A patch of exposed hydrocarbon, spread over strands and helices and bordered by charged groups, poses a problem of both shape and solvation: a binder has to cover the nonpolar surface while compensating any polar group it takes out of water. The site considered here belongs to DEAD-box ATP-dependent RNA helicase 5 isoform X2, from fabids, and the sequence may represent one domain of that protein.

Target sequence: MHVLGKRKGKTAKTVNPLCLVLAPTRELADQIWDVLRDAGEPCGVKTICLYGGTSKGPQISSLKSGIDIVIATPGRLKDLMEMNVCHLTEVSFVVLDEADRMLDMGFRQEVRLILSNTCSARQMIMFSATWPLDVHTLAEEYMDPNPVKVVVGSEDTAANHDVLQIVEVLDDHLRDNRLNALLEKYHKAQRY

Starting minibinder, 63 residues: SSKKLKLLAITSFSDPDLPDDEVNIAYLDSRGDVSVVPVRKKDVKKTILLIFLRFFISSRESQ

Structure prediction before any mutation:
């Protein structure tokens, strides 16, 4: 009787994920998921958390329904990519959380496979408590050649230090003198 | 305005005018605006993730 005015369906886009967050453990992935889910939900951002020890069926169904942000451990994500139910080719925003730990746990090849399947024009943030050669090599291979690195504490030790830093991709043409001046000003203040 | 807003750079740094448990986060967007936000040290990663999410949402809306 009154149904007529709302009959036409709303076109919903089914999209591949646009943002990926990798973490070494289920506990870290859950922590990141809580933050991003709570912040993204009011904006209609759909998130999923993917790690081993859980059923794949619900994960596959959710991925097919359309997910904007994937938070995952490397092993489970690799499995779902190999099953062709998660396609990362449109991922243009990437976060690696505890990158040094993921490499120490033996996820190097999974992380490289995953990153190679993301959009090459991706923006990327890397959190790492330490910056050993293998973390440095990963950053050189997958990040902009001149990322902004900020260190809170010593790079040569991880124990009992405030960590640690984000590496951000800069577009070379858009490096702003105002940002550089701000960084120079605050680096001087930190030195004293 | 209709162009995609991008995060170009982000960093954190100490500030002697802040409490000892606080730092600043500074970030640059593709419009050339620099923003500085004081945060507690324990919240730096969370805040950077939330700033990153803001730019992701902006990118998604430009589709």
């Amino acid at each position: 009787m009154h149904v007529l005015g709302k009959r036409k369906g709303k076109t919903a886009k089914t999209v591949n994920p646009l943002c990926l967050v990798l973490a070494p453990t289920r506990e870290l992935a859950d922590q990141i998921w809580d933050v991003l889910r709570d912040a993204g939900e009011p904006c209609g951002v759909k998130t999923i958390c993917l790690y081993g020890g859980t059923s794949k069926g619900p994960q596959i169904s959710s991925l097919k329904s359309g997910i904007d942000i994937v938070i995952a451990t490397p092993g489970r994500l690799k499995d779902l990519m190999e099953m062709n139910v998660c396609h990362l080719t449109e991922v243009s925003f990437v976060v690696l959380d505890e990158a040094d730990r993921m490499l120490d746990m033996g996820f190097r090849q999974e992380v490289r496979l995953i990153l190679s399947n993301t959009c090459s024009a991706r923006q990327m943030i890397m959190f790492s408590a330490t910056w050993p050669l293998d973390v440095h090599t990963l950053a050189e291979e997958y990040m902009d050649p001149n990322p902004v690195k900020v260190v809170v504490g010593s790079e040569d030790t991880a124990a009992n230090h405030d960590v640690l830093q984000i590496v951000e991709v800069l577009d070379d043409h858009l490096r702003d003198n105002r940002l550089n001046a701000l960084l120079e000003k605050y680096h001087k203040a930190q030195r004293y | 305005s209709s162009k995609k807003l991008k995060l170009l750079a982000i960093t954190s740094f100490s500030d002697p005018d802040l409490p000892d448990d606080e730092v600043n986060i500074a970030y640059l967007d593709s419009r050339g605006d620099v923003s500085v936000v004081p945060v507690r040290k324990k919240d730096v990663k969370k805040t950077i993730l939330l700033i990153f999410l803001r730019f992701f949402i902006s990118s998604r809306e430009s589709q």

All structures and binding effects here are evaluated by computer modelling, not by measurement.

At the start, the binder's helix lays I48, L49, F52, L53, F56 and I57 against nonpolar target side chains. Binder K45 and R60 flank this stretch, forming salt bridges with target D97 and D68, respectively. Outside the helix, binder L7 makes a backbone hydrogen bond to target Q123.

Trial 1 introduces L8E and R54E, which together are predicted to boost binding. In a binder loop, L8 grazes target E168, L170 and L174, while E8 grazes only L174. Helix position 54 has no lasting contact in either form. Elsewhere, binder K6 and F52 gain packing on target Q123, and binder V44 on target V152, although binder R60 loses its hydrogen bond to target G44. The benefit may therefore be indirect. Both mutations enter the running best.

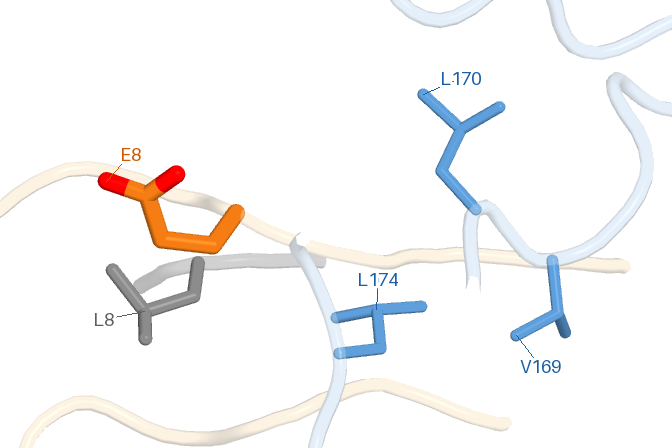
L8E is shown near target V169, L170 and L174, with the old side chain gray, the new one orange and the target residues blue. The close-ups each come from a single predicted structure, whose polar contacts are dashed; the description keeps to bonds found in a majority of the models.

Trial 2 makes F13Y and S59Y, and predicted binding is stronger. Binder strand position 13 moves from target Y186 to L183 as the pose shifts. On the helix, Y59 packs against target F93, as serine does, and adds a hydrogen bond to target S92. Tyrosine plausibly suits this spot by offering both a ring and a far-reaching hydroxyl, but the trial does not separate the mutations. Both are carried forward.

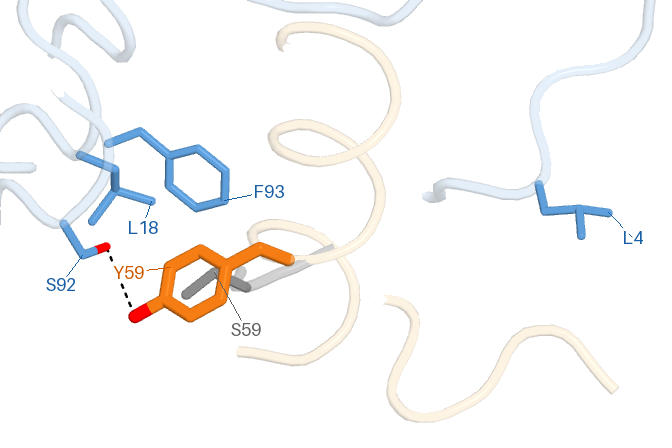
S59Y is shown with target L4, L18, S92 and F93.

Trial 3 combines F56D with Y59F and yields a far poorer predicted binder. In the running best, helix residue F56 sits among target L18, C19, D68, I69 and F93. The variant cannot be placed reliably, so its contacts are unknown. Aspartate would bring charge into a largely nonpolar pocket beside another acid, and F59 lacks the hydroxyl that bonds to target S92. Neither is kept.

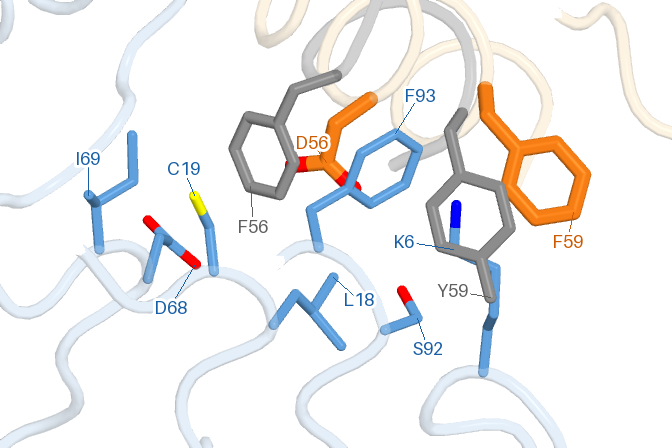
F56D and Y59F are shown with target K6, L18, C19, D68, I69, S92 and F93.

With E8R and L53F, trial 4 leaves predicted binding about the same. Binder R8 only skims the target. Helix residue L53 rests on target L36 and A39, and F53 extends to G40, V45 and I69 as well. The pose shifts, however, and binder L28 and V34 leave target L182, so gains and losses may cancel. The running best stands.

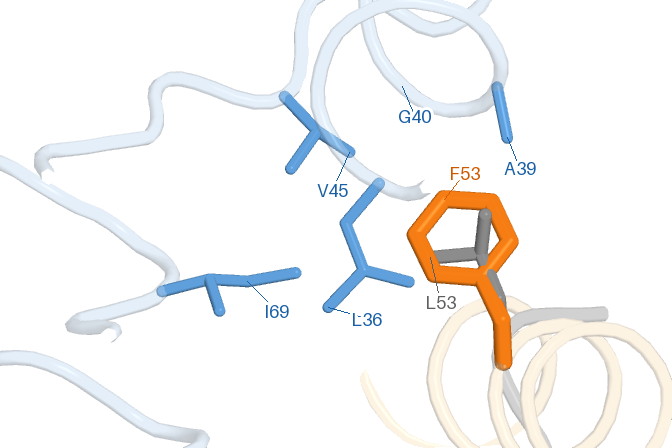
L53F is shown with target L36, A39, G40, V45 and I69.

The mutations of trial 5, L7W and Y13V, are predicted to diminish binding. Binder W7 retains the loop's backbone bond to target Q123 and adds packing on target F93, Q123 and I125, while position 13 trades target L183 for Y186. Binder F52 loses target V94 and Q123, suggesting that the bulky indole competes with it for the same surface. Both mutations are dropped.

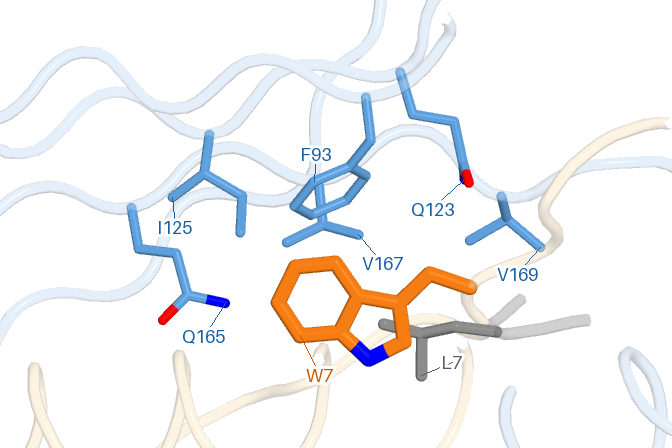
L7W is shown with target F93, Q123, I125, Q165, V167 and V169.

In trial 6, L7K and L53S make predicted binding much weaker. The binder shifts, and K7 loses the backbone bond to target Q123, merely brushing target D144. Binder S53 hardly reaches target L36 and A39, which leucine covers. A small polar side chain probably leaves that hydrophobic patch unfilled, though the loop change may share the blame. The pair is discarded.

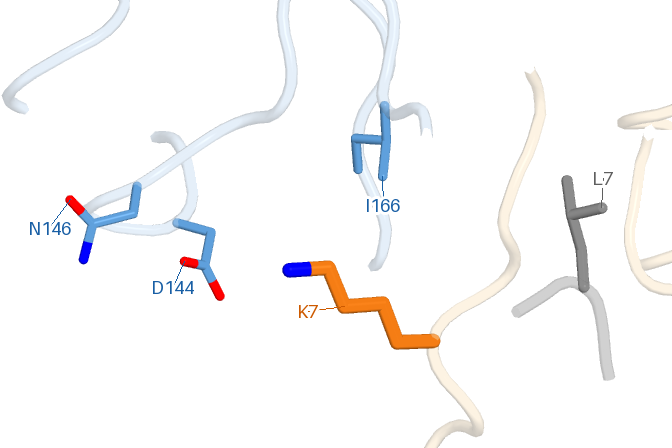
L7K is shown near target D144, N146 and I166, with the old binder laid onto the new pose.

Trial 7 tests L7F alone and gives a poorer predicted binder. The backbone bond to target Q123 survives, and the ring adds contact with target I125. Yet binder F52 again loses target V94 and Q123, and binder Y59 loses its bond to target S92. Both aromatic replacements at position 7 thus seem to gain local contact at the helix's expense. Leucine stays.

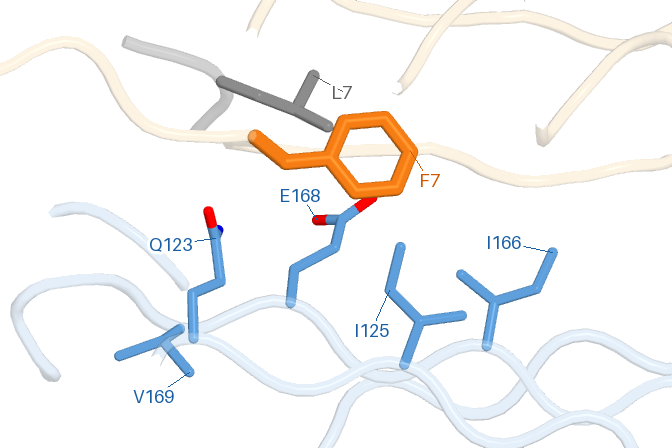
L7F is shown with target Q123, I125, I166, E168 and V169.

Trial 8 pairs V34W with F55S, and predicted binding is weaker. Binder strand residue V34 lies against target L182, K185 and Y186, whereas W34 meets target R178, L179 and L182. On the helix, S55 gives up a faint contact with target F93. In the shifted pose, binder F52 slips off target V94 and V95, perhaps a cost of accommodating tryptophan. Neither mutation is retained.

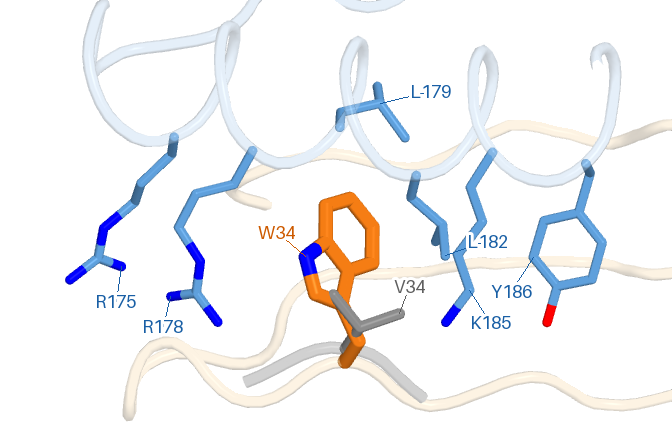
V34W is shown with target R175, R178, L179, L182, K185 and Y186.

F55N and E61L, in trial 9, are predicted to diminish binding sharply. In the running best, helix residue F55 only brushes target F93 and E61 has no stable partner, and the variant yields no dependable pose. The contacts do not explain so large a loss, though asparagine's low helix propensity could contribute. The running best is unchanged.

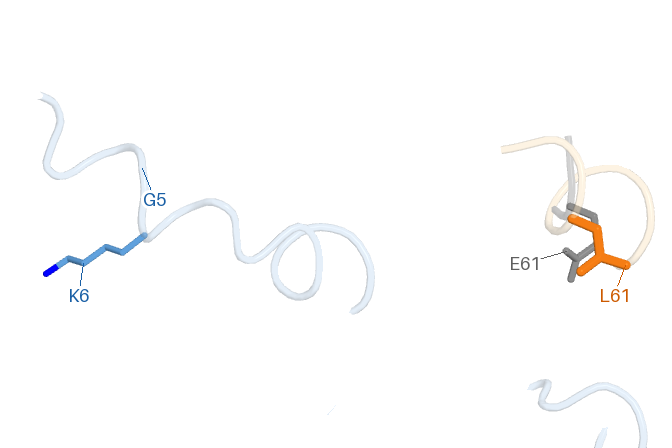
E61L is shown with target G5 and K6.

Trial 10 brings in L49E and F52Y, producing a much poorer predicted binder. In the running best's helix, L49 packs against target V95 and F127, and F52 against target F93, V94, V95, Q123 and I125. No reliable arrangement emerges for the variant. Burying a carboxylate or a hydroxyl without a polar partner is costly, so either mutation could be responsible. Both are set aside.

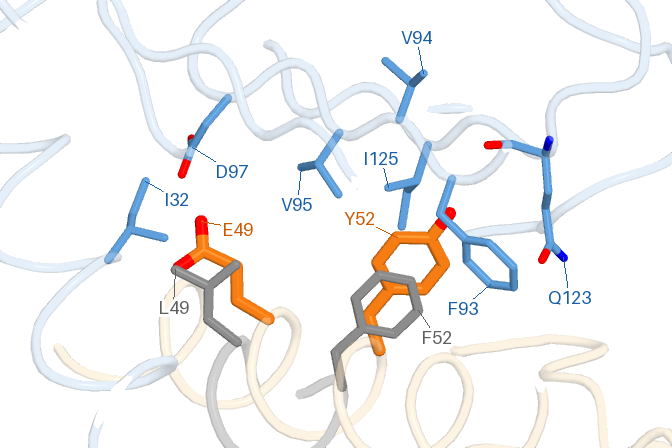
F52Y and L49E are shown with target I32, F93, V94, V95, D97, Q123 and I125.

Trial 11 makes S12F and Y59H, with weaker predicted binding as the result. Binder strand residue S12 lightly touches target V150 and V152, while F12 packs against target V152, L164 and I166 in a shifted pose. Binder H59 keeps target F93 but lacks the bond to S92. The added packing apparently fails to offset the shift or the lost bond, and the pair is not adopted.

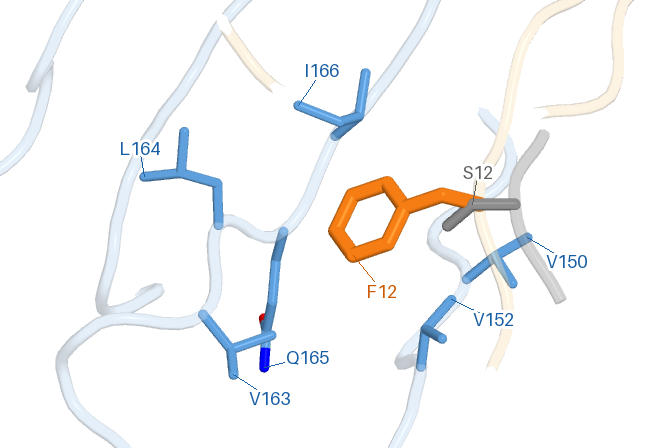
S12F is shown with target V150, V152, V163, L164, Q165 and I166.

In trial 12, A9S and L49V are predicted to diminish binding greatly. Loop position 9 has no steady contact before or after. Binder V49 keeps target F127 but exchanges V95 for L36, and binder L28 and V36 lose target L182 and Y186, respectively. Valine is shorter than leucine and, being β-branched, less suited to a helix, which suggests that hydrophobicity alone is insufficient at position 49. Neither mutation is kept.

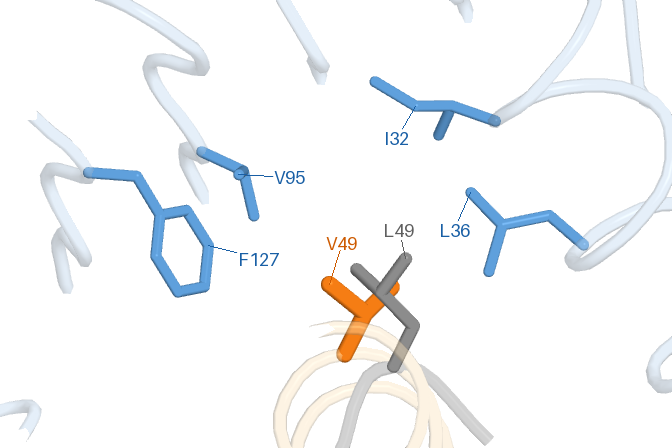
L49V is shown with target I32, L36, V95 and F127.

Trial 13, the single mutation L50Y, gives a poorer predicted binder. This helix position touches target V35 as leucine and also reaches target A39 as tyrosine, while binder L28 loses target L182. The larger ring may alter how the binder seats, but the contacts offer no firm explanation. L50 remains.

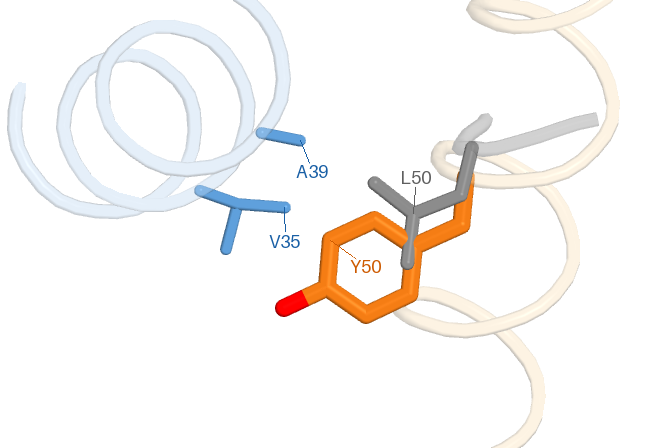
L50Y is shown with target V35 and A39.

Trial 14 tests F52V, and predicted binding is far weaker. Where phenylalanine spans target F93, V94, V95, Q123 and I125, valine reaches only I125, and the pose shifts. Because this mutation comes alone, the loss can be assigned to binder position 52. A broad ring is probably needed to bridge these target strands, and F52 is retained.

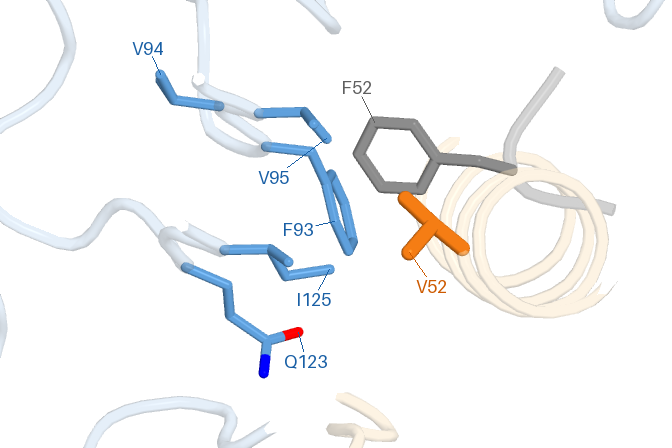
F52V is shown with target F93, V94, V95, Q123 and I125.

D33N, in trial 15, is predicted to boost binding. Neither aspartate nor asparagine at this binder strand position makes a persistent target contact, so direct interactions do not account for the gain. Removing a negative charge might affect the binder's own sheet or its longer-range electrostatics. N33 joins the running best.

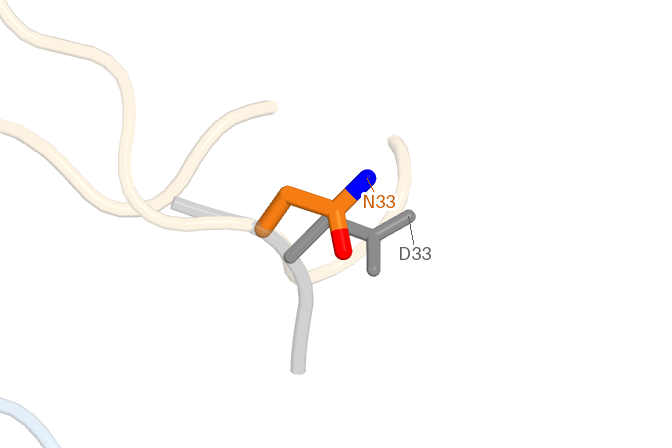
D33N is shown with no target residue close enough to draw.

Trial 16 introduces T11D and R31Y and yields a poorer predicted binder. Binder strand position 11 loses its light contact with target V150, and loop position 31 has no steady contact either way. As the pose shifts, binder K3 and L5 replace L7 in backbone bonding to target Q123, and binder L49 loses target I32. Aspartate, a poor strand former, may encourage this slip in register. The pair is dropped.

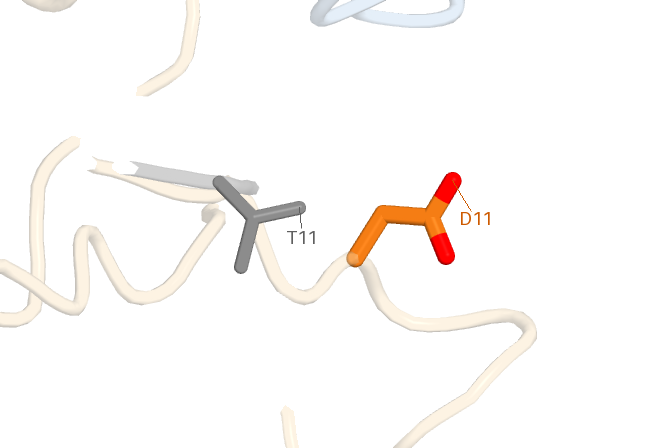
T11D is shown with the old binder laid onto the new pose and no target residue close enough to draw.

With E8L and D15S in trial 17, predicted binding is weaker. Restoring leucine at binder position 8 removes a like-charge approach to target D171 and leaves glancing contacts with target E168, V169 and L170. Loop position 15 has no stable partner in either form. Binder K6 gains a salt bridge to target D171, but binder L49 and R60 lose packing on target I32 and D68, respectively. Those helix losses may outweigh the electrostatic relief, and the running best holds.

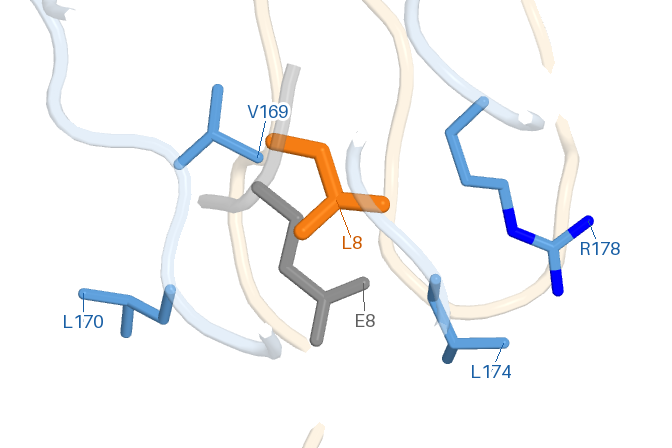
E8L is shown with target V169, L170, L174 and R178.

Trial 18 combines E8S and R60Y, which are predicted to diminish binding severely. Binder S8 only grazes target V148 and L183. On the helix, R60 packs against target L18 and D68, pairs with the charge of D68 and hydrogen-bonds to the backbone of target G44. Y60 keeps only the L18 contact, and neighbouring Y59 loses target S92. The loss of this polar network is the likelier cause, though it is not isolated. Neither mutation is kept.

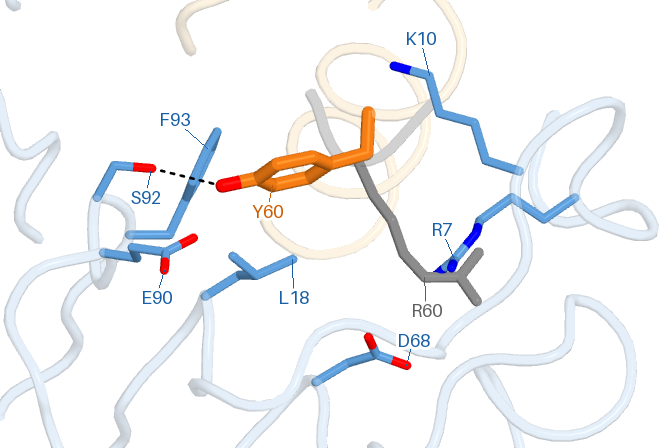
R60Y is shown with target R7, K10, L18, D68, E90, S92 and F93.

The overall best is the design from trial 15, carrying L8E, F13Y, D33N, R54E and S59Y. It is a far better predicted binder than the start, and its interface is modelled with confidence.

Final sequence: SSKKLKLEAITSYSDPDLPDDEVNIAYLDSRGNVSVVPVRKKDVKKTILLIFLEFFISYRESQ

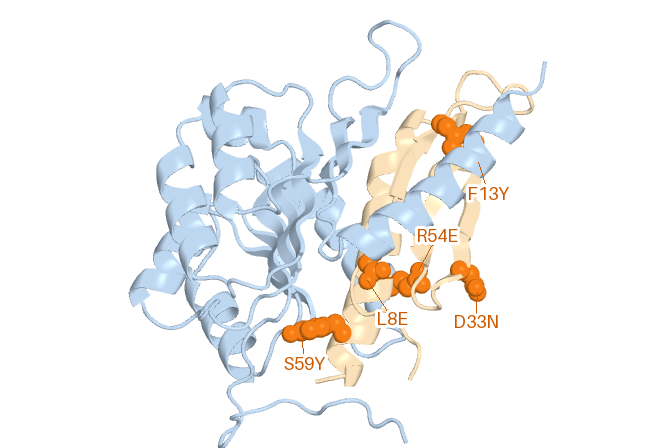
The final complex is shown with the target pale blue, the binder pale orange and the side chains that differ from the start as orange spheres.

Against this target, the predictions favor a binder helix with a closely fitted nonpolar face. The clearest case is phenylalanine at binder position 52, lying across target F93, V95 and I125. Paired mutations also support leucine at 49, phenylalanine at 56 and a sizeable hydrophobe, leucine or phenylalanine, at 53. Polar contacts frame this face: binder R60 meets target D68 and G44, binder Y59 bonds to target S92, and binder K45, which is never varied, pairs with target D97. Away from the helix, the predictions favor leucine at binder position 7, with its backbone bonded to target Q123, and asparagine over aspartate at 33.

They disfavor shrinking the central hydrophobes or replacing them with acids, and they disfavor aromatic bulk at binder positions 7 and 50, and possibly at 12 and 34. Extra contact at one position often comes with weaker predicted binding, so each mutation is best judged by how the whole interface responds.